# Side-chain substitutions in a nanobody against an archaeal UPF0033 protein

Target sequence: MAAPHSQVLDVLGTYCPVPVIETRRVIRGLSEPLELKLLTDDPETLHDIPALLERTGGKVLSVEDHEPGGWCLTLRLEPQKSA

Starting nanobody sequence: QVQLQESGGGLVQAGGSLRLSCAASGSTSRIIRMGWYRQAPGKEREFVAGITTQGLPRYADSVKGRFTISRDNAKNTVYLQMNSLKPEDTAVYYCAVADASSRRGRLTSPEFYNYWGQGTQVTVSS

A model of the two together, with the target as the first chain:
Amino acid sequence: MAAPHSQVLDVLGTYCPVPVIETRRVIRGLSEPLELKLLTDDPETLHDIPALLERTGGKVLSVEDHEPGGWCLTLRLEPQKSA
Amino acid sequence: QVQLQESGGGLVQAGGSLRLSCAASGSTSRIIRMGWYRQAPGKEREFVAGITTQGLPRYADSVKGRFTISRDNAKNTVYLQMNSLKPEDTAVYYCAVADASSRRGRLTSPEFYNYWGQGTQVTVSS
């Protein structure tokens, strides 16, 4: 899956750990920094995504309400060095 | 459970400043957002300002440019610096915290927050 500069990851209707797993898959595929809009309606994601980004060098840029429900997190994701 | 202790309220003349503090203790590792609401007599509780654990602030339109929310993550403490105070800012100010078990809802809705302080009175005289 290509990782463009701006991308939307729609995980509405899912719950822990699906939003984190899917976000981690995007991070693992990066060759350059990415701005990702993550759509979630699981409040666990509001805790878990910042924790993931702290461990992977990314940053939460914004958290906004999403219509018709849930939240949109705008994230800056960073490519990972190979292990 | 999260416990909240507010401080910093009082009486001030219009144009003056106050700084409110709210310290969170207890089970704080899952906090996602802290904020301030206020309630004037005869009115419904209204959103004033909120901040995420990453320091991303949001303000009610009526206080933008005059109030600043900030937090000290090491102390789990949120602050509200209130400048250019007006008589219409007179209210009881409540600290509020949402953790990861919060009900779904809008980020400015009081139902998003599941822990509340007892409130501190702010009175702005003309």

The target was a UPF0033 domain-containing protein from a Euryarchaeota archaeon, possibly a single domain of it. The site combined a helical surface (Pro43, Glu44, Leu46, His47 and Pro50), strand residues (Val60 to Asp65, and Trp71) and the loop residues Asp41 and Glu67. The nanobody's CDR1 loop faced the helical surface, CDR2 lay mainly along a strand, and CDR3 reached both regions.

All structures and binding effects described here were predicted by computation, and none was measured. Residues are numbered sequentially along each chain, not by an antibody convention. Each step tested a substitution in the working design, the best nanobody found up to that point.

## CDR3 and CDR1 around Trp71 and Glu44

The first step changed glycine 105 to glutamate in CDR3, where the glycine backbone formed a hydrogen bond with target Trp71. Predicted affinity rose, and Glu105 entered the working design. The backbone bond persisted, and neighbouring Arg104 gained a contact with target Gly70. The glutamate side chain found no partner on the target, so it may have acted indirectly, by offsetting the charge of the nanobody's Arg103, Arg104 and Arg106.

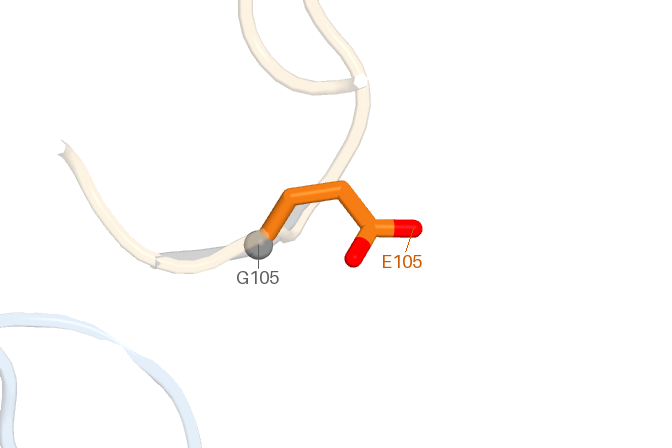
Glycine 105 to glutamate, with the old side chain in gray and the new in orange; target residues, blue in the close-ups, are too distant to appear here. Here and below, any dashes link polar atoms that lie close in one sampled model; the text counts only contacts that most of the models share.

In CDR1, Arg30 formed a salt bridge with target Glu44. Changing arginine 30 to histidine made predicted affinity fall sharply, and the arginine was kept. The variant could not be placed reliably on the target. Histidine is shorter than arginine and mostly uncharged at neutral pH, so it probably could not sustain the salt bridge.

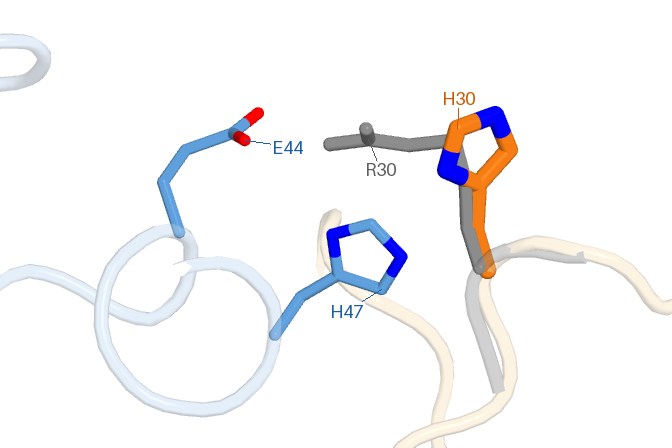
Arginine 30 to histidine, overlaid on the earlier design's pose, with target Glu44 and His47.

The next step substituted phenylalanine 112 to alanine, at a CDR3 position whose ring rested against target Leu46 and Trp71. This variant ranked far lower and was discarded. No dependable binding mode emerged. A methyl group cannot fill the space of an aromatic ring, and the substitution likely left a gap between these hydrophobic target residues.

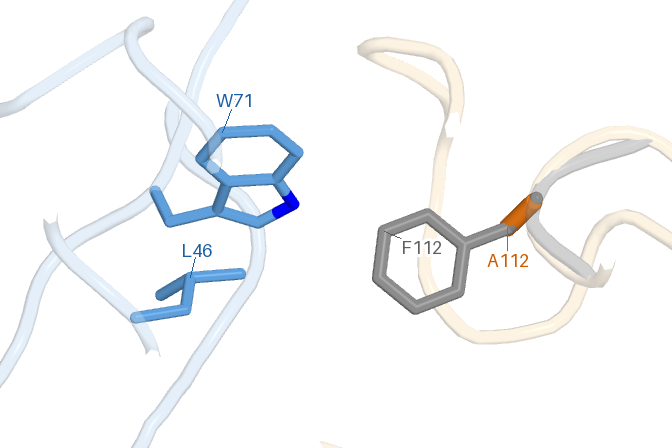
Phenylalanine 112 to alanine, overlaid on the earlier design's pose, with target Leu46 and Trp71.

Arg103 of CDR3 only grazed target Trp71. With the substitution of arginine 103 to lysine, predicted affinity was essentially unchanged, and the working design retained arginine. Lysine made the same faint contact. Both side chains are long and positive, and this peripheral position apparently had no special need for arginine's guanidinium group.

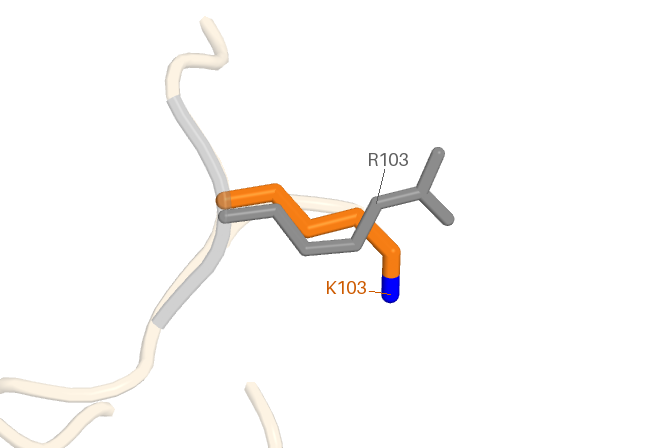
Arginine 103 to lysine, with no target residue near enough to be drawn.

## CDR1 and the helical surface

Ser29 formed a hydrogen bond to target His47 through its backbone. When the substitution was serine 29 to phenylalanine, the nanobody was expected to be a much weaker binder, so serine stayed. The model gave no trustworthy arrangement of the complex. Phenylalanine has the same backbone bonding groups, but its bulky ring may have disturbed the loop shape that presented them to His47.

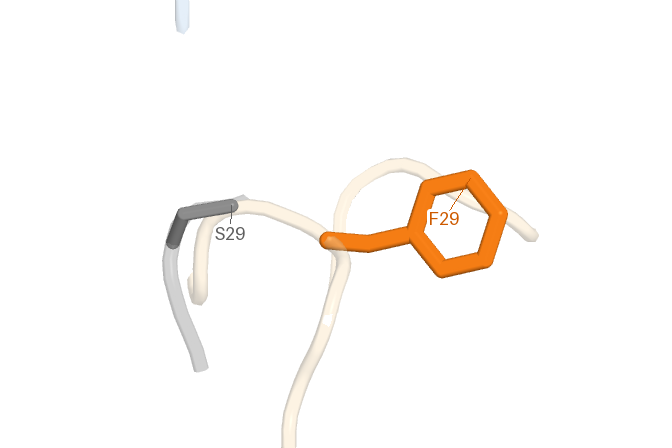
Serine 29 to phenylalanine, overlaid on the earlier design's pose, with no target residue within drawing range.

Further along the loop, isoleucine 32 to aspartate altered a side chain that lay against target Leu46 and His47. Predicted affinity decreased steeply, and the substitution was rejected. Here too, the position of the nanobody on the target was uncertain. Aspartate offers little nonpolar surface, and shielding its charge from water beside a leucine would probably have been costly.

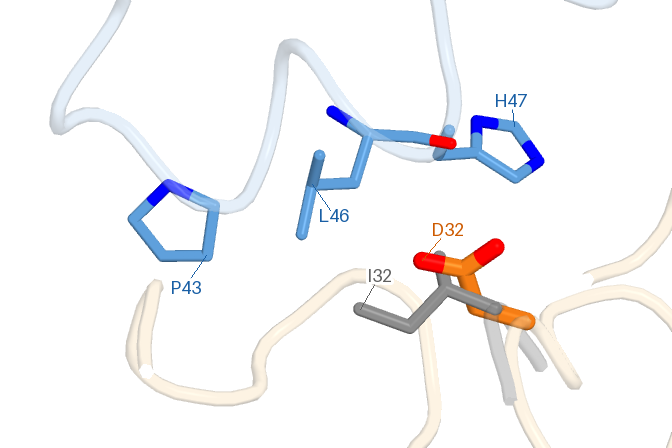
Isoleucine 32 to aspartate, overlaid on the earlier design's pose, with target Pro43, Leu46 and His47.

The adjacent Arg33 had no persistent contact with the target. Changing arginine 33 to methionine produced a large increase in predicted affinity, and Met33 joined Glu105 in the working design. Methionine made no lasting target contact either, but other nanobody residues shifted. Arg58 in CDR2 exchanged its salt bridge with target Asp65 for one with Glu64 and gained a hydrogen bond to the Val63 backbone, while Arg104 lost its contact with Gly70. Removing a charge from this arginine-rich surface may have let the loops settle more favorably, although the contacts did not establish the cause.

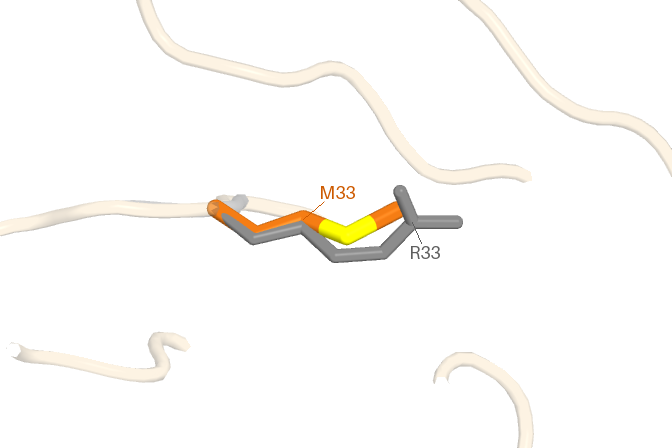
Arginine 33 to methionine, with no target residue close enough to be shown.

The following step took isoleucine 31 to arginine, at a position that merely brushed target His47. The variant ranked far below the working design and was set aside. Arginine brushed His47 in the same way, so the contacts did not explain the loss. Isoleucine may have supported the fold of CDR1, or a further positive charge beside the nanobody's Arg30 may have been unfavorable.

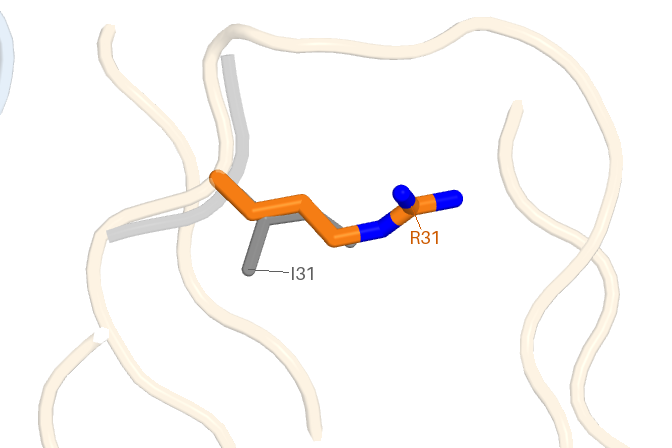
Isoleucine 31 to arginine, with no target residue near enough to appear.

## CDR2 and CDR3 along the strands

By this point, Arg58 of CDR2 bonded to the backbone of target Val63 and formed a salt bridge with Glu64. On substitution of arginine 58 to threonine, predicted affinity fell, and arginine was retained. Threonine kept only a marginal contact with Val63, and the nanobody's Gln54 lost contact with target Val60. A short, neutral side chain presumably lacked both the reach and the charge to hold this part of the strand.

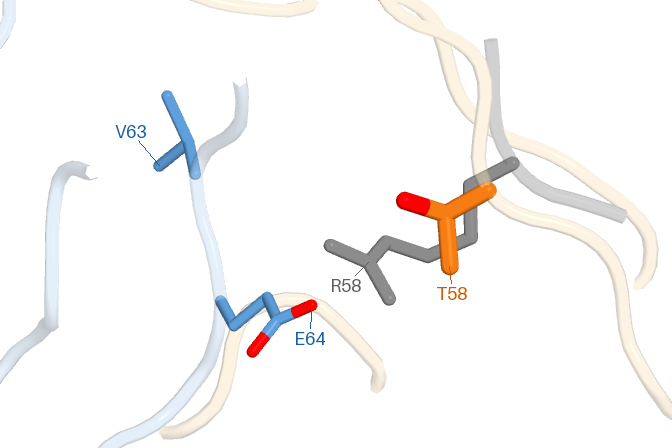
Arginine 58 to threonine, with target Val63 and Glu64.

Position 105 was then revisited with glutamate 105 to arginine, where the glutamate's backbone bonded to target Trp71. Predicted affinity dropped greatly, and Glu105 remained. The backbone bond survived, so the contacts alone gave no explanation. The substitution did create an unbroken run of arginines from 103 to 106, whose mutual repulsion could have strained CDR3. An acidic target site evidently did not make every added positive charge useful.

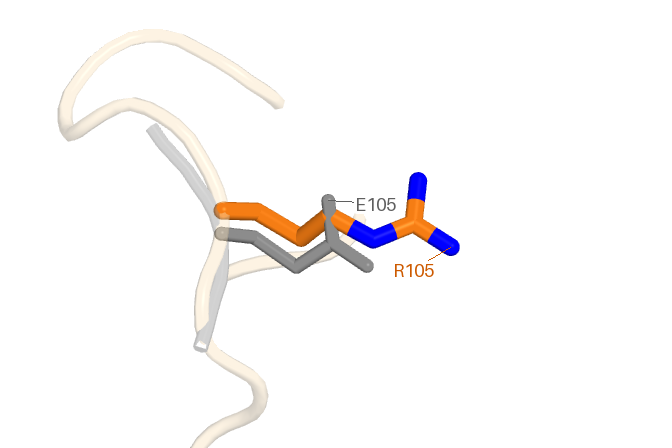
Glutamate 105 to arginine, with no target residue within drawing range.

Leu107 of CDR3 nestled among target Val63, Glu64, Asp65 and Trp71, and its backbone formed a hydrogen bond with Asp65. The variant carrying leucine 107 to phenylalanine was expected to be a far weaker binder and was not adopted. Phenylalanine touched the same residues and preserved the hydrogen bond. The difference may have been one of fit, since a flat, rigid ring can crowd a recess that suits a smaller, branched side chain.

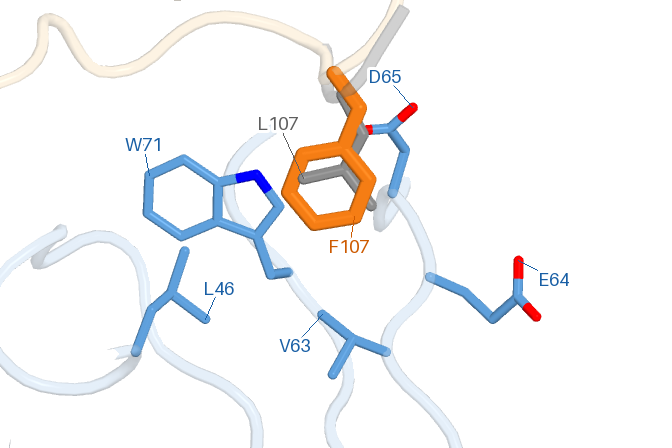
Leucine 107 to phenylalanine, with target Leu46, Val63, Glu64, Asp65 and Trp71.

In CDR2, threonine 53 to proline replaced a residue that did not consistently touch the target. Predicted affinity increased, and Pro53 was carried forward with Met33 and Glu105. Proline also stayed out of regular contact, and the rest of the interface looked the same. Because its ring restricts backbone rotation, it may have steadied the loop that held Gln54 against target Pro50 and Val60, and Leu56 against Val60, Leu61 and Ser62.

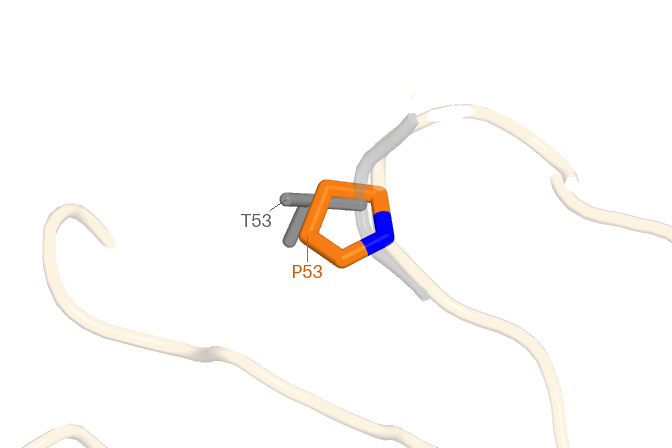
Threonine 53 to proline, with no target residue close enough to be drawn.

## The arginine-rich stretch of CDR3

Arginine 103 to lysine was tested again, now alongside Met33 and Pro53, with the arginine still at the fringe of target Trp71. The variant ranked about level with the working design, which was left as it was. Lysine again made only glancing contact, supporting the view that either basic residue could serve here.

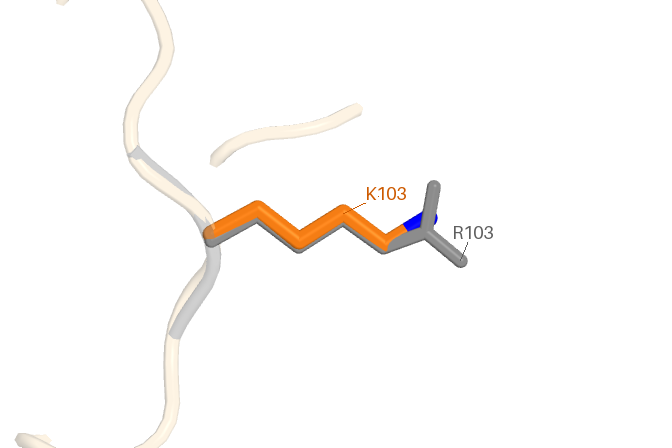
Arginine 103 to lysine in the Pro53 design, with no target residue near enough to be shown.

Leucine 107 to phenylalanine was also repeated in this background, where leucine still met target Val63, Glu64, Asp65 and Trp71. Once more predicted affinity decreased sharply, and leucine was kept. The ring lost contact with Val63, although the backbone bond to Asp65 held, and the nanobody's Arg104 moved from target Trp71 to Tyr15. These shifts suggested that the loop had to adjust around the larger side chain.

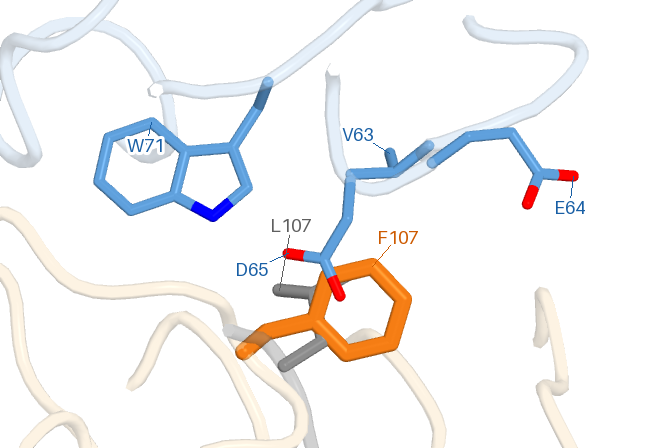
Leucine 107 to phenylalanine in the Pro53 design, with target Val63, Glu64, Asp65 and Trp71.

The substitution of glutamate 105 to glycine restored the starting residue at the position whose backbone bonded to target Trp71. The reverted nanobody ranked lower, so glutamate stayed. Since all three residues tried here made the same backbone bond, that bond could not account for their differences. Negative glutamate was favored over neutral glycine and strongly favored over positive arginine, a pattern consistent with charge balance within the loop.

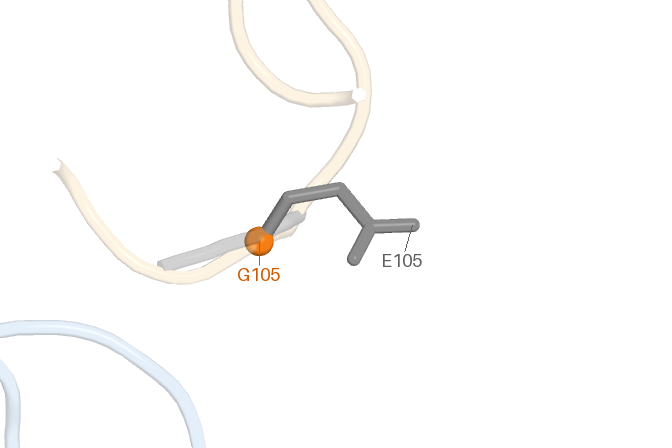
Glutamate 105 to glycine, with no target residue close enough to appear.

Arg106 lay against target Asp65 and formed salt bridges with Asp65 and Glu67. Changing arginine 106 to tyrosine gave what was expected to be a weaker binder, and the arginine was retained. Tyrosine still leaned on Asp65 and formed a hydrogen bond with Glu67, but the salt bridges were gone. A neutral hydroxyl was probably only a partial replacement for a positive charge beside these carboxylates.

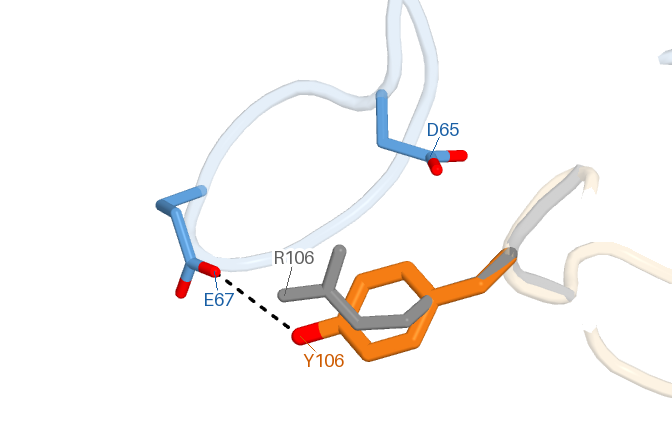
Arginine 106 to tyrosine, with target Asp65 and Glu67.

## The resulting nanobody and its site

The best design combined arginine 33 to methionine, threonine 53 to proline and glycine 105 to glutamate. Its predicted affinity was far higher than that of the starting nanobody, and its interface was modelled with confidence.

Final nanobody sequence: QVQLQESGGGLVQAGGSLRLSCAASGSTSRIIMMGWYRQAPGKEREFVAGITPQGLPRYADSVKGRFTISRDNAKNTVYLQMNSLKPEDTAVYYCAVADASSRRERLTSPEFYNYWGQGTQVTVSS

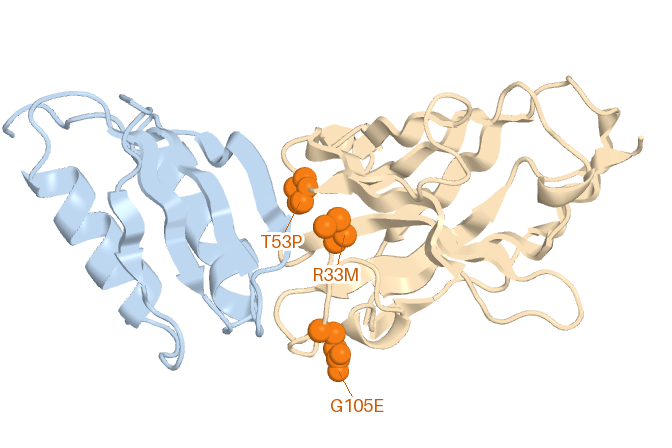
The whole final complex, with the target in pale blue, the nanobody in pale orange and the side chains that differ from the start as orange spheres.

The predictions favored long, positive side chains where they met the target's acids directly: Arg30 with Glu44, Arg58 with Glu64, and Arg106 with Asp65 and Glu67. Arg104 paired similarly with Asp41, although it was never varied. They also favored well-fitting hydrophobic residues, with Ile32 against Leu46 and His47, Phe112 against Leu46 and Trp71, and Leu107 between Trp71 and the Val63 to Asp65 strand. Gln54, Leu56 and Ala100 added contacts whose side-chain preferences went untested.

The backbones of nanobody residues 29, 105 and 107 bonded to target His47, Trp71 and Asp65, respectively. All the gains came from side chains with no direct grip on the target, which suggested that loop shape and charge balance mattered too. The predictions preferred methionine at 33, proline at 53 and glutamate at 105, and accepted either arginine or lysine at 103. They disfavored aromatic bulk at 29 or 107, a charge at 32, a small residue at 112, loss of the salt-bridging arginines, and extra arginines at 31 or 105, where no acidic partner was engaged.